Student: The target is a DUF4259 domain-containing protein from Actinomycetes, possibly a single domain of it: MGSWGTGPFDNDDAMDFFGELELADPDKAMTRVRDVLVATVERPGCLEVSEANVAVAAAALVAAGRSRFARSGSQVVDEWLSTHRPHASQDDQELAIRALDRVCGTDSEWLELWQTAGKEQDVRACVENLKRVLSS

The starting binder is an antibody Fv: VH: QVQLVQSGAEVKKPGASVKVSCKGSGYTFTGYDTHWVRQAPGQRLEWIGEIDPKYGETKYNQKFKGRVTLTVDISASTAYMELSSLRSEDTAVYYCARSGYRDLHLIWGQGTLVTVSS VL: DVVMTQSPLSLPVTPGEPASISCRSSQSYNSGDEESEINWYLQKPGQSPQLLIYGVSNRDSGVPDRFSGSGSGTDFTLKISRVEAEDVGVYYCMQATEDSITFGQGTKVEIK

A model of the two together, with the target as the first chain:
Amino acid sequence: MGSWGTGPFDNDDAMDFFGELELADPDKAMTRVRDVLVATVERPGCLEVSEANVAVAAAALVAAGRSRFARSGSQVVDEWLSTHRPHASQDDQELAIRALDRVCGTDSEWLELWQTAGKEQDVRACVENLKRVLSS
Amino acid sequence: QVQLVQSGAEVKKPGASVKVSCKGSGYTFTGYDTHWVRQAPGQRLEWIGEIDPKYGETKYNQKFKGRVTLTVDISASTAYMELSSLRSEDTAVYYCARSGYRDLHLIWGQGTLVTVSS
Amino acid sequence: DVVMTQSPLSLPVTPGEPASISCRSSQSYNSGDEESEINWYLQKPGQSPQLLIYGVSNRDSGVPDRFSGSGSGTDFTLKISRVEAEDVGVYYCMQATEDSITFGQGTKVEIK
């Protein structure tokens, strides 16, 4: 499983990705975030669960750069955010929204998994909240 | 050791402008926000605004919007506050202060007295 | 805009006795629609303000344990269990939101 909830950092894929960023210098961390989002938007074929988990986490970090006090749902991530702002441009925000649309679109194992688990509404609410922050 | 050192006291006439500098040391300047706060004699602390030095992004107290400009010189690790169209009620000690993104543990400069008198 | 209201504005104290300062915010600390932080600062005579309490109740490094903060919603309290002569100065509560920082009027604590 590797998941303990429906939030952006409630899975091992997201936390492994965050761990990678935590060790990088800030500019390289944001480059990695952008690379994940681009890869998700441009993904041909079926988007896998682990790819989508990382994409949602990446989008959540872009959203965190838009709202100083918005909580990530992870104490570890929020503690890091206390002194590390993800510096996101308007282009980064638009890219993150496109990635979230891809995750919730057709040909997504991630969405199929949550539909089967009976939690599709929960994960769509999470995504819609992120999109609201990213659009504001 | 984190330290914020401000420029010296200023005496100005009404209608003039003042520019106060704030040099940070002991930290990575672009990793932290710089705030400006003033205190008129016998009055409460009053937040003027903040600047994120990496992108030059600012937020201003609406009371000062249109009269205040916050800027940075990253190469000098220095923040600036310029207040224009000065009035006697702008007489105050002006502080800069550093914060993290979400961590509002302000570390303050020594203050700069600005006196506006005719 | 957030308004922070402190009471009392003047607090003469006898050393060794407790002191309590109240702060009321026009905007809830725990509101689900807005997030914010509540801090307390001490400004000693002739000095810059210094942080005492952050996040309602957490003491900053080096702050004596006679200082404590509490509260929720719109009502917050700073307590000094046994006032010492070095505790004189003006105490400010502060609320920070996404777009603003607002200080209370200040409470002047002095030895009587």

Where does it sit?

Tutor: Against a loop around target Arg68 and Phe69, and a stretch of helix and loop from Asp78 to His87. Every structure and effect here is predicted, and none is measured. Binder residues carry HC or LC, for heavy or light chain, and are numbered sequentially along each chain.

Student: The first candidate combines HC G100S and LC E98D. HC Gly100, in CDR-H3, has no stable contact, while LC Glu98, in CDR-L3, rests against target Ser67 and hydrogen-bonds to the Arg68 backbone. Does predicted binding improve over the start?

Tutor: Yes, it improves, so this becomes the parent, the design that further substitutions build on. HC Ser100 hydrogen-bonds to the target Ser82 backbone, and HC Tyr32 meets target Thr83. LC Asp98 keeps the old contacts, adding a hydrogen bond to target Ser67 and packing against Phe69. The shorter acid may fit this loop better, though either substitution could explain the gain.

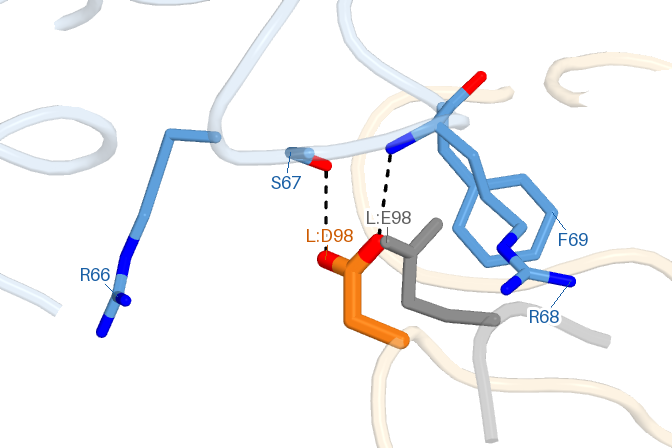
LC E98D beside target Arg66 to Phe69, with the old side chain gray, the new one orange and target residues blue. The close-ups each come from a single predicted structure, whose polar contacts are dashed; the discussion ignores those that don't recur across predictions.

Student: HC Leu104, in CDR-H3, leans on target Arg68, and LC Asp98 holds the same loop. Would HC L104P with LC D98E be expected to raise or lower binding?

Tutor: Lower it, most likely by a lot. No reliable pose emerges. Proline may distort CDR-H3, but its effect is mixed with that of the longer acid.

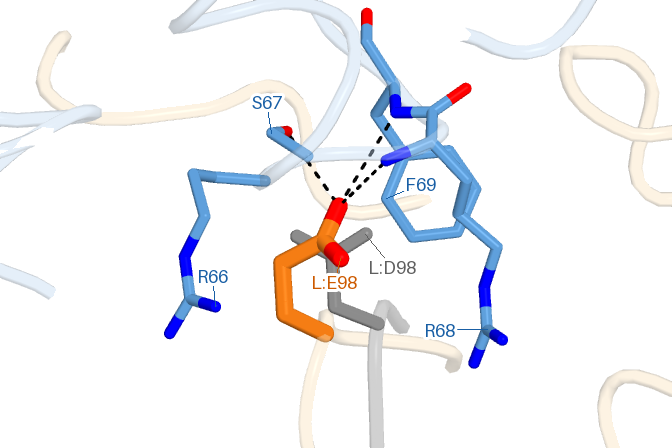
LC D98E beside target Ser67, Arg68 and Phe69.

Student: HC Glu50, in CDR-H2, forms a salt bridge with target Arg68. Following HC E50V and LC D98Q, which replaces the aspartate on that loop, how does the binder compare with the parent?

Tutor: It is predicted to bind far worse, with no dependable placement. Removing two acids near an arginine may be too much, though neither substitution can be blamed individually.

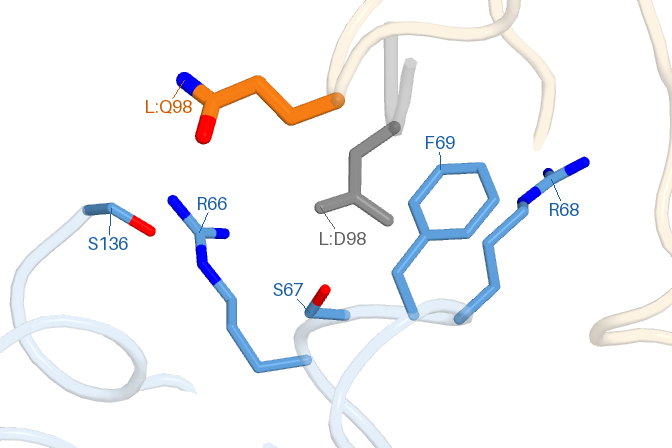
LC D98Q overlaid on the parent's pose, near target Arg66 to Phe69.

Student: HC Ser100 bonds to target Ser82. HC Arg102 bridges to target Asp78, bonds to the Arg68 and Ala70 backbones, and lies against Arg68, Leu81 and Ser82. Is HC S100L with HC R102K tolerated without loss of affinity?

Tutor: No, predicted affinity is lost. HC Leu100 finds no lasting partner, and HC Tyr32 leaves target Thr83. HC Lys102 keeps target Ala70, Leu81 and Ser82 but loses Asp78 and Arg68. Lysine probably cannot reproduce arginine's spread of hydrogen bonds, although both changes may contribute.

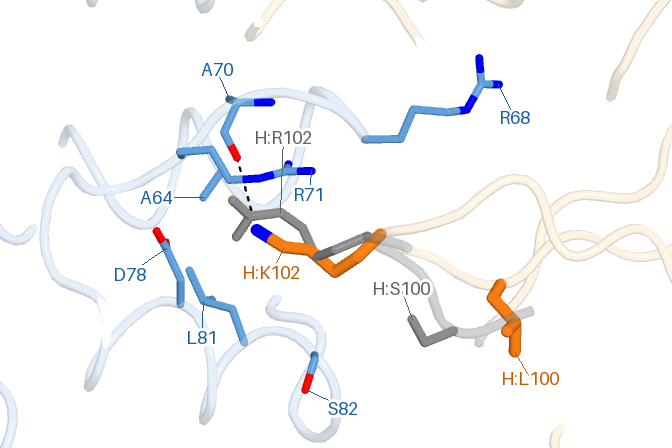
HC R102K and HC S100L with target Arg68, Ala70, Asp78, Leu81 and Ser82.

Student: Describe the change in predicted affinity from HC S100P alone, replacing the serine bonded to target Ser82.

Tutor: It holds about steady, and the parent stays. Proline gives up the hydrogen bond but sits against target Ser82, suggesting that a compact side chain can serve without that bond.

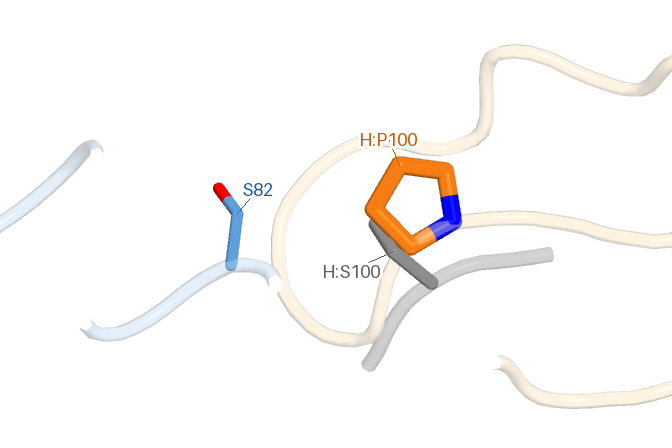
HC S100P beside target Ser82.

Student: HC Lys59, in CDR-H2, lies near the likewise positive target Arg68. Does HC K59D improve on the parent?

Tutor: No, predicted binding declines sharply, and the complex has no convincing arrangement. An acid near arginine sounds favorable, so the contacts don't explain this.

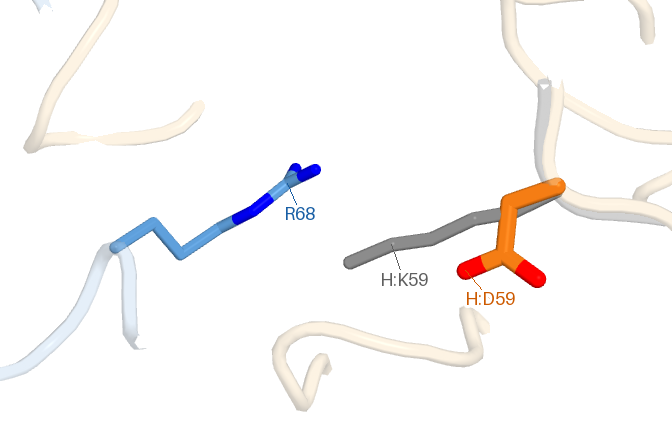
HC K59D overlaid on the parent's pose, near target Arg68.

Student: HC Asp33, in CDR-H1, forms a salt bridge with target Arg68. Would HC D33Y be expected to raise or lower binding?

Tutor: Raise it, most likely, and this becomes the parent. The tyrosine only grazes target Arg68 and Arg85, but HC Glu57 gains a hydrogen bond to target His87, and HC Lys59 no longer sits near Arg68's charge. HC Tyr32 loses its contact and HC Ser100 its hydrogen bond. The benefit may come from the interface resettling.

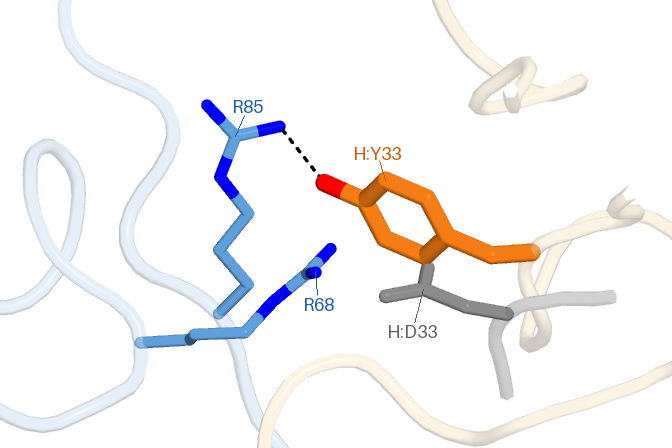
HC D33Y with target Arg68 and Arg85.

Student: LC Glu37, in CDR-L1, lies against target Phe69. Following LC E37V, how does binding compare?

Tutor: It is modelled as worse than the parent's. Valine still touches target Phe69, but LC Glu35 loses a salt bridge to target Arg132. Perhaps the branched side chain shifts CDR-L1.

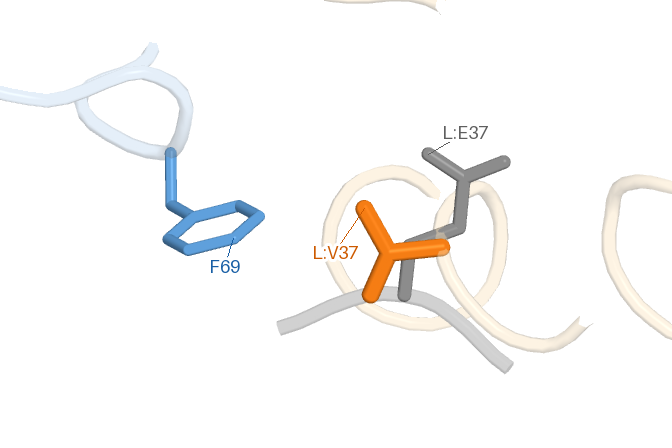
LC E37V beside target Phe69.

Student: HC Glu50 still pairs with target Arg68, while LC Ser36, in CDR-L1, just brushes target Phe69. Is HC E50Q with LC S36M tolerated?

Tutor: Yes, and predicted affinity even improves, so both carry forward. HC Gln50 has no persistent contact, and LC Met36 still only brushes Phe69. Elsewhere, HC Tyr32 regains target Thr83 and HC Lys54 meets target Pro26. The salt bridge seems dispensable here, and the gain may be indirect, with neither substitution isolated.

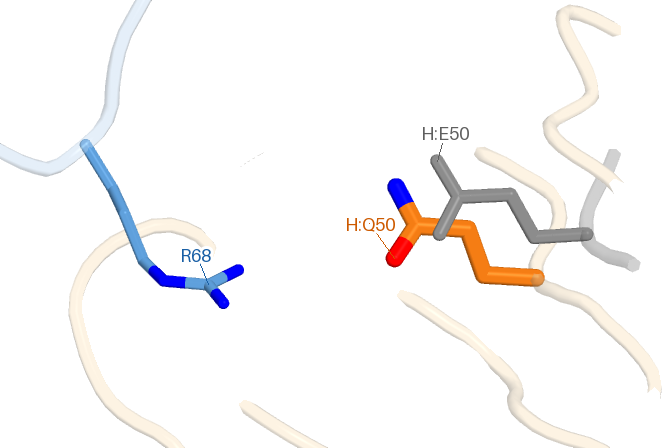
HC E50Q near target Arg68.

Student: HC Tyr101, in CDR-H3, now lies along target Ser82 to Arg85, with a backbone-to-backbone hydrogen bond to Ser82. LC Asp98 still holds target Ser67 to Phe69. What happens to predicted affinity with HC Y101T and LC D98R?

Tutor: It falls steeply, leaving no trustworthy pose. Threonine probably cannot cover the ring's surface, and the new arginine may repel target Arg68.

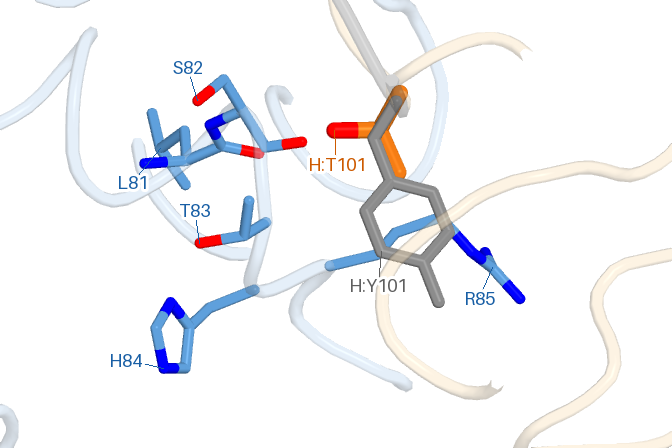
HC Y101T overlaid on the parent's pose, beside target Leu81 to Arg85.

Student: LC Thr97, in CDR-L3, bonds through its backbone to target Arg68. Does LC T97M improve binding when paired with HC Y101L, which replaces that same tyrosine?

Tutor: No, computed binding declines greatly, and the placement is too uncertain to give contacts. Leucine may be a poor substitute for a flat ring, or methionine may disturb CDR-L3.

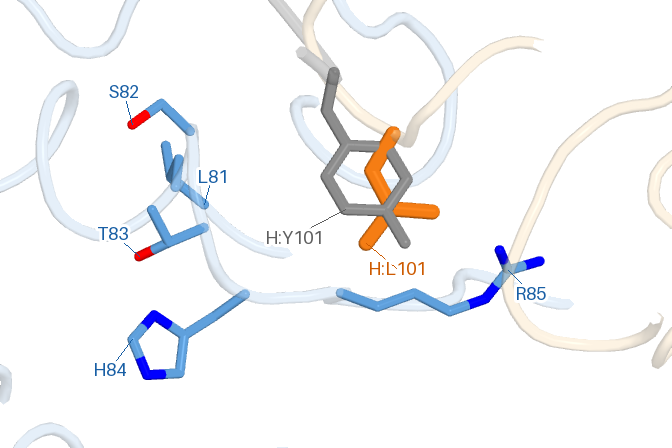
HC Y101L beside target Leu81 to Arg85.

Student: In the current parent, HC Leu104 still touches target Arg68, and LC Asp98 its loop. Would HC L104P with LC D98E be expected to raise or lower binding here?

Tutor: Lower it, most likely, and again severely, with no credible pose. The intervening substitutions apparently don't compensate for this pair.

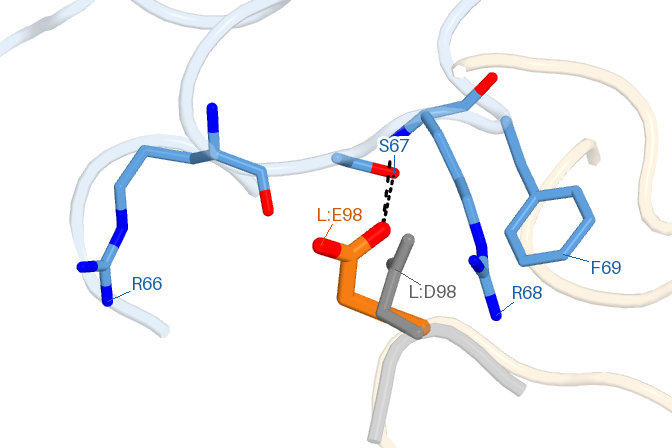
LC D98E with target Arg66 to Phe69.

Student: HC Tyr33 skims target Arg85, and HC Tyr101 covers target Ser82 to Arg85. Following HC Y33E and HC Y101D, how does the binder compare?

Tutor: It is predicted to bind far worse than the parent, without a settled position. Acids near target arginines seemingly cannot make up for the lost aromatic packing, though the two effects are inseparable.

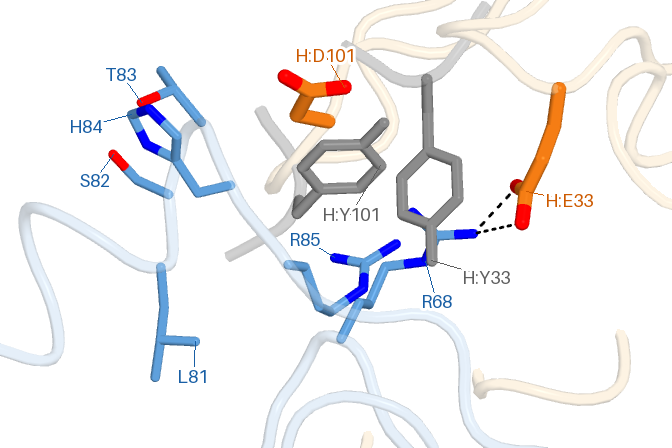
HC Y101D and HC Y33E with target Arg68 and Leu81 to Arg85.

Student: LC Asp60, in CDR-L2, has no regular contact, while LC Asp98 engages target Ser67 to Phe69. Is LC D60E with LC D98E tolerated without loss?

Tutor: No, predicted affinity drops. LC Glu60 remains out of contact and LC Glu98 keeps the same partners, but LC Glu37 comes away from target Phe69. The extra length at LC 98 may nudge the loop, although LC D60E could contribute.

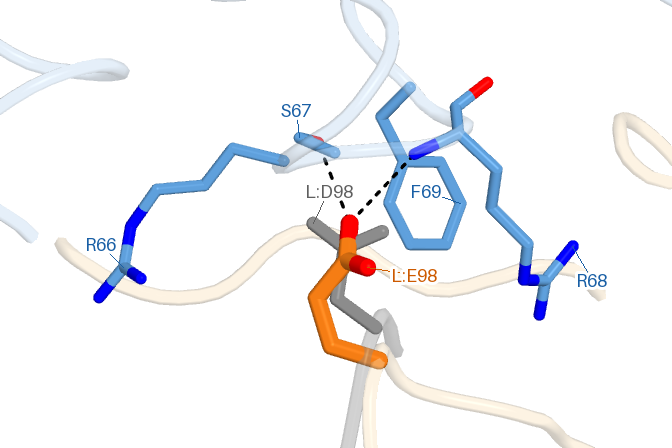
LC D98E next to target Ser67, Arg68 and Phe69.

Student: Which design comes out best overall?

Tutor: The one carrying HC D33Y, E50Q and G100S with LC S36M and E98D. It is predicted to bind far better than the start, with a confidently modelled interface: VH: QVQLVQSGAEVKKPGASVKVSCKGSGYTFTGYYTHWVRQAPGQRLEWIGQIDPKYGETKYNQKFKGRVTLTVDISASTAYMELSSLRSEDTAVYYCARSSYRDLHLIWGQGTLVTVSS VL: DVVMTQSPLSLPVTPGEPASISCRSSQSYNSGDEEMEINWYLQKPGQSPQLLIYGVSNRDSGVPDRFSGSGSGTDFTLKISRVEAEDVGVYYCMQATDDSITFGQGTKVEIK

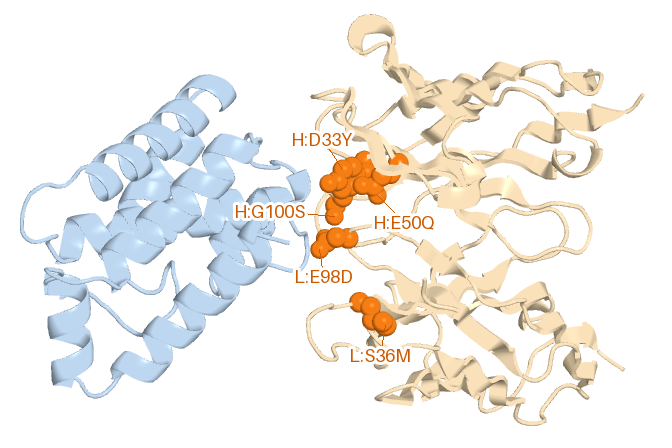
The final complex, with the target pale blue, the binder pale orange and side chains that differ from the start as orange spheres.

Student: What does this target want from a binder?

Tutor: At target Ser67 to Phe69, the predictions favor a short acid at LC 98, glutamate at LC 37 and leucine at HC 104. They favor HC Arg102 donating hydrogen bonds to that loop's backbone, and an aromatic HC Tyr101 along target Ser82 to Arg85. HC Asp52 and Glu57 pair with target Arg85, though neither is varied. Tyrosine is preferred to aspartate at HC 33, serine or proline suits HC 100, and HC Gln50 with LC Met36 helps as a pair.

They disfavor aspartate at HC 59 and valine at LC 37. Replacing HC Tyr101, HC Arg102 or LC Asp98, or putting proline at HC 104, also looks risky, though that evidence comes from paired substitutions. Despite the site's arginines, the predictions favor close fit and backbone hydrogen bonds over simply adding negative charge.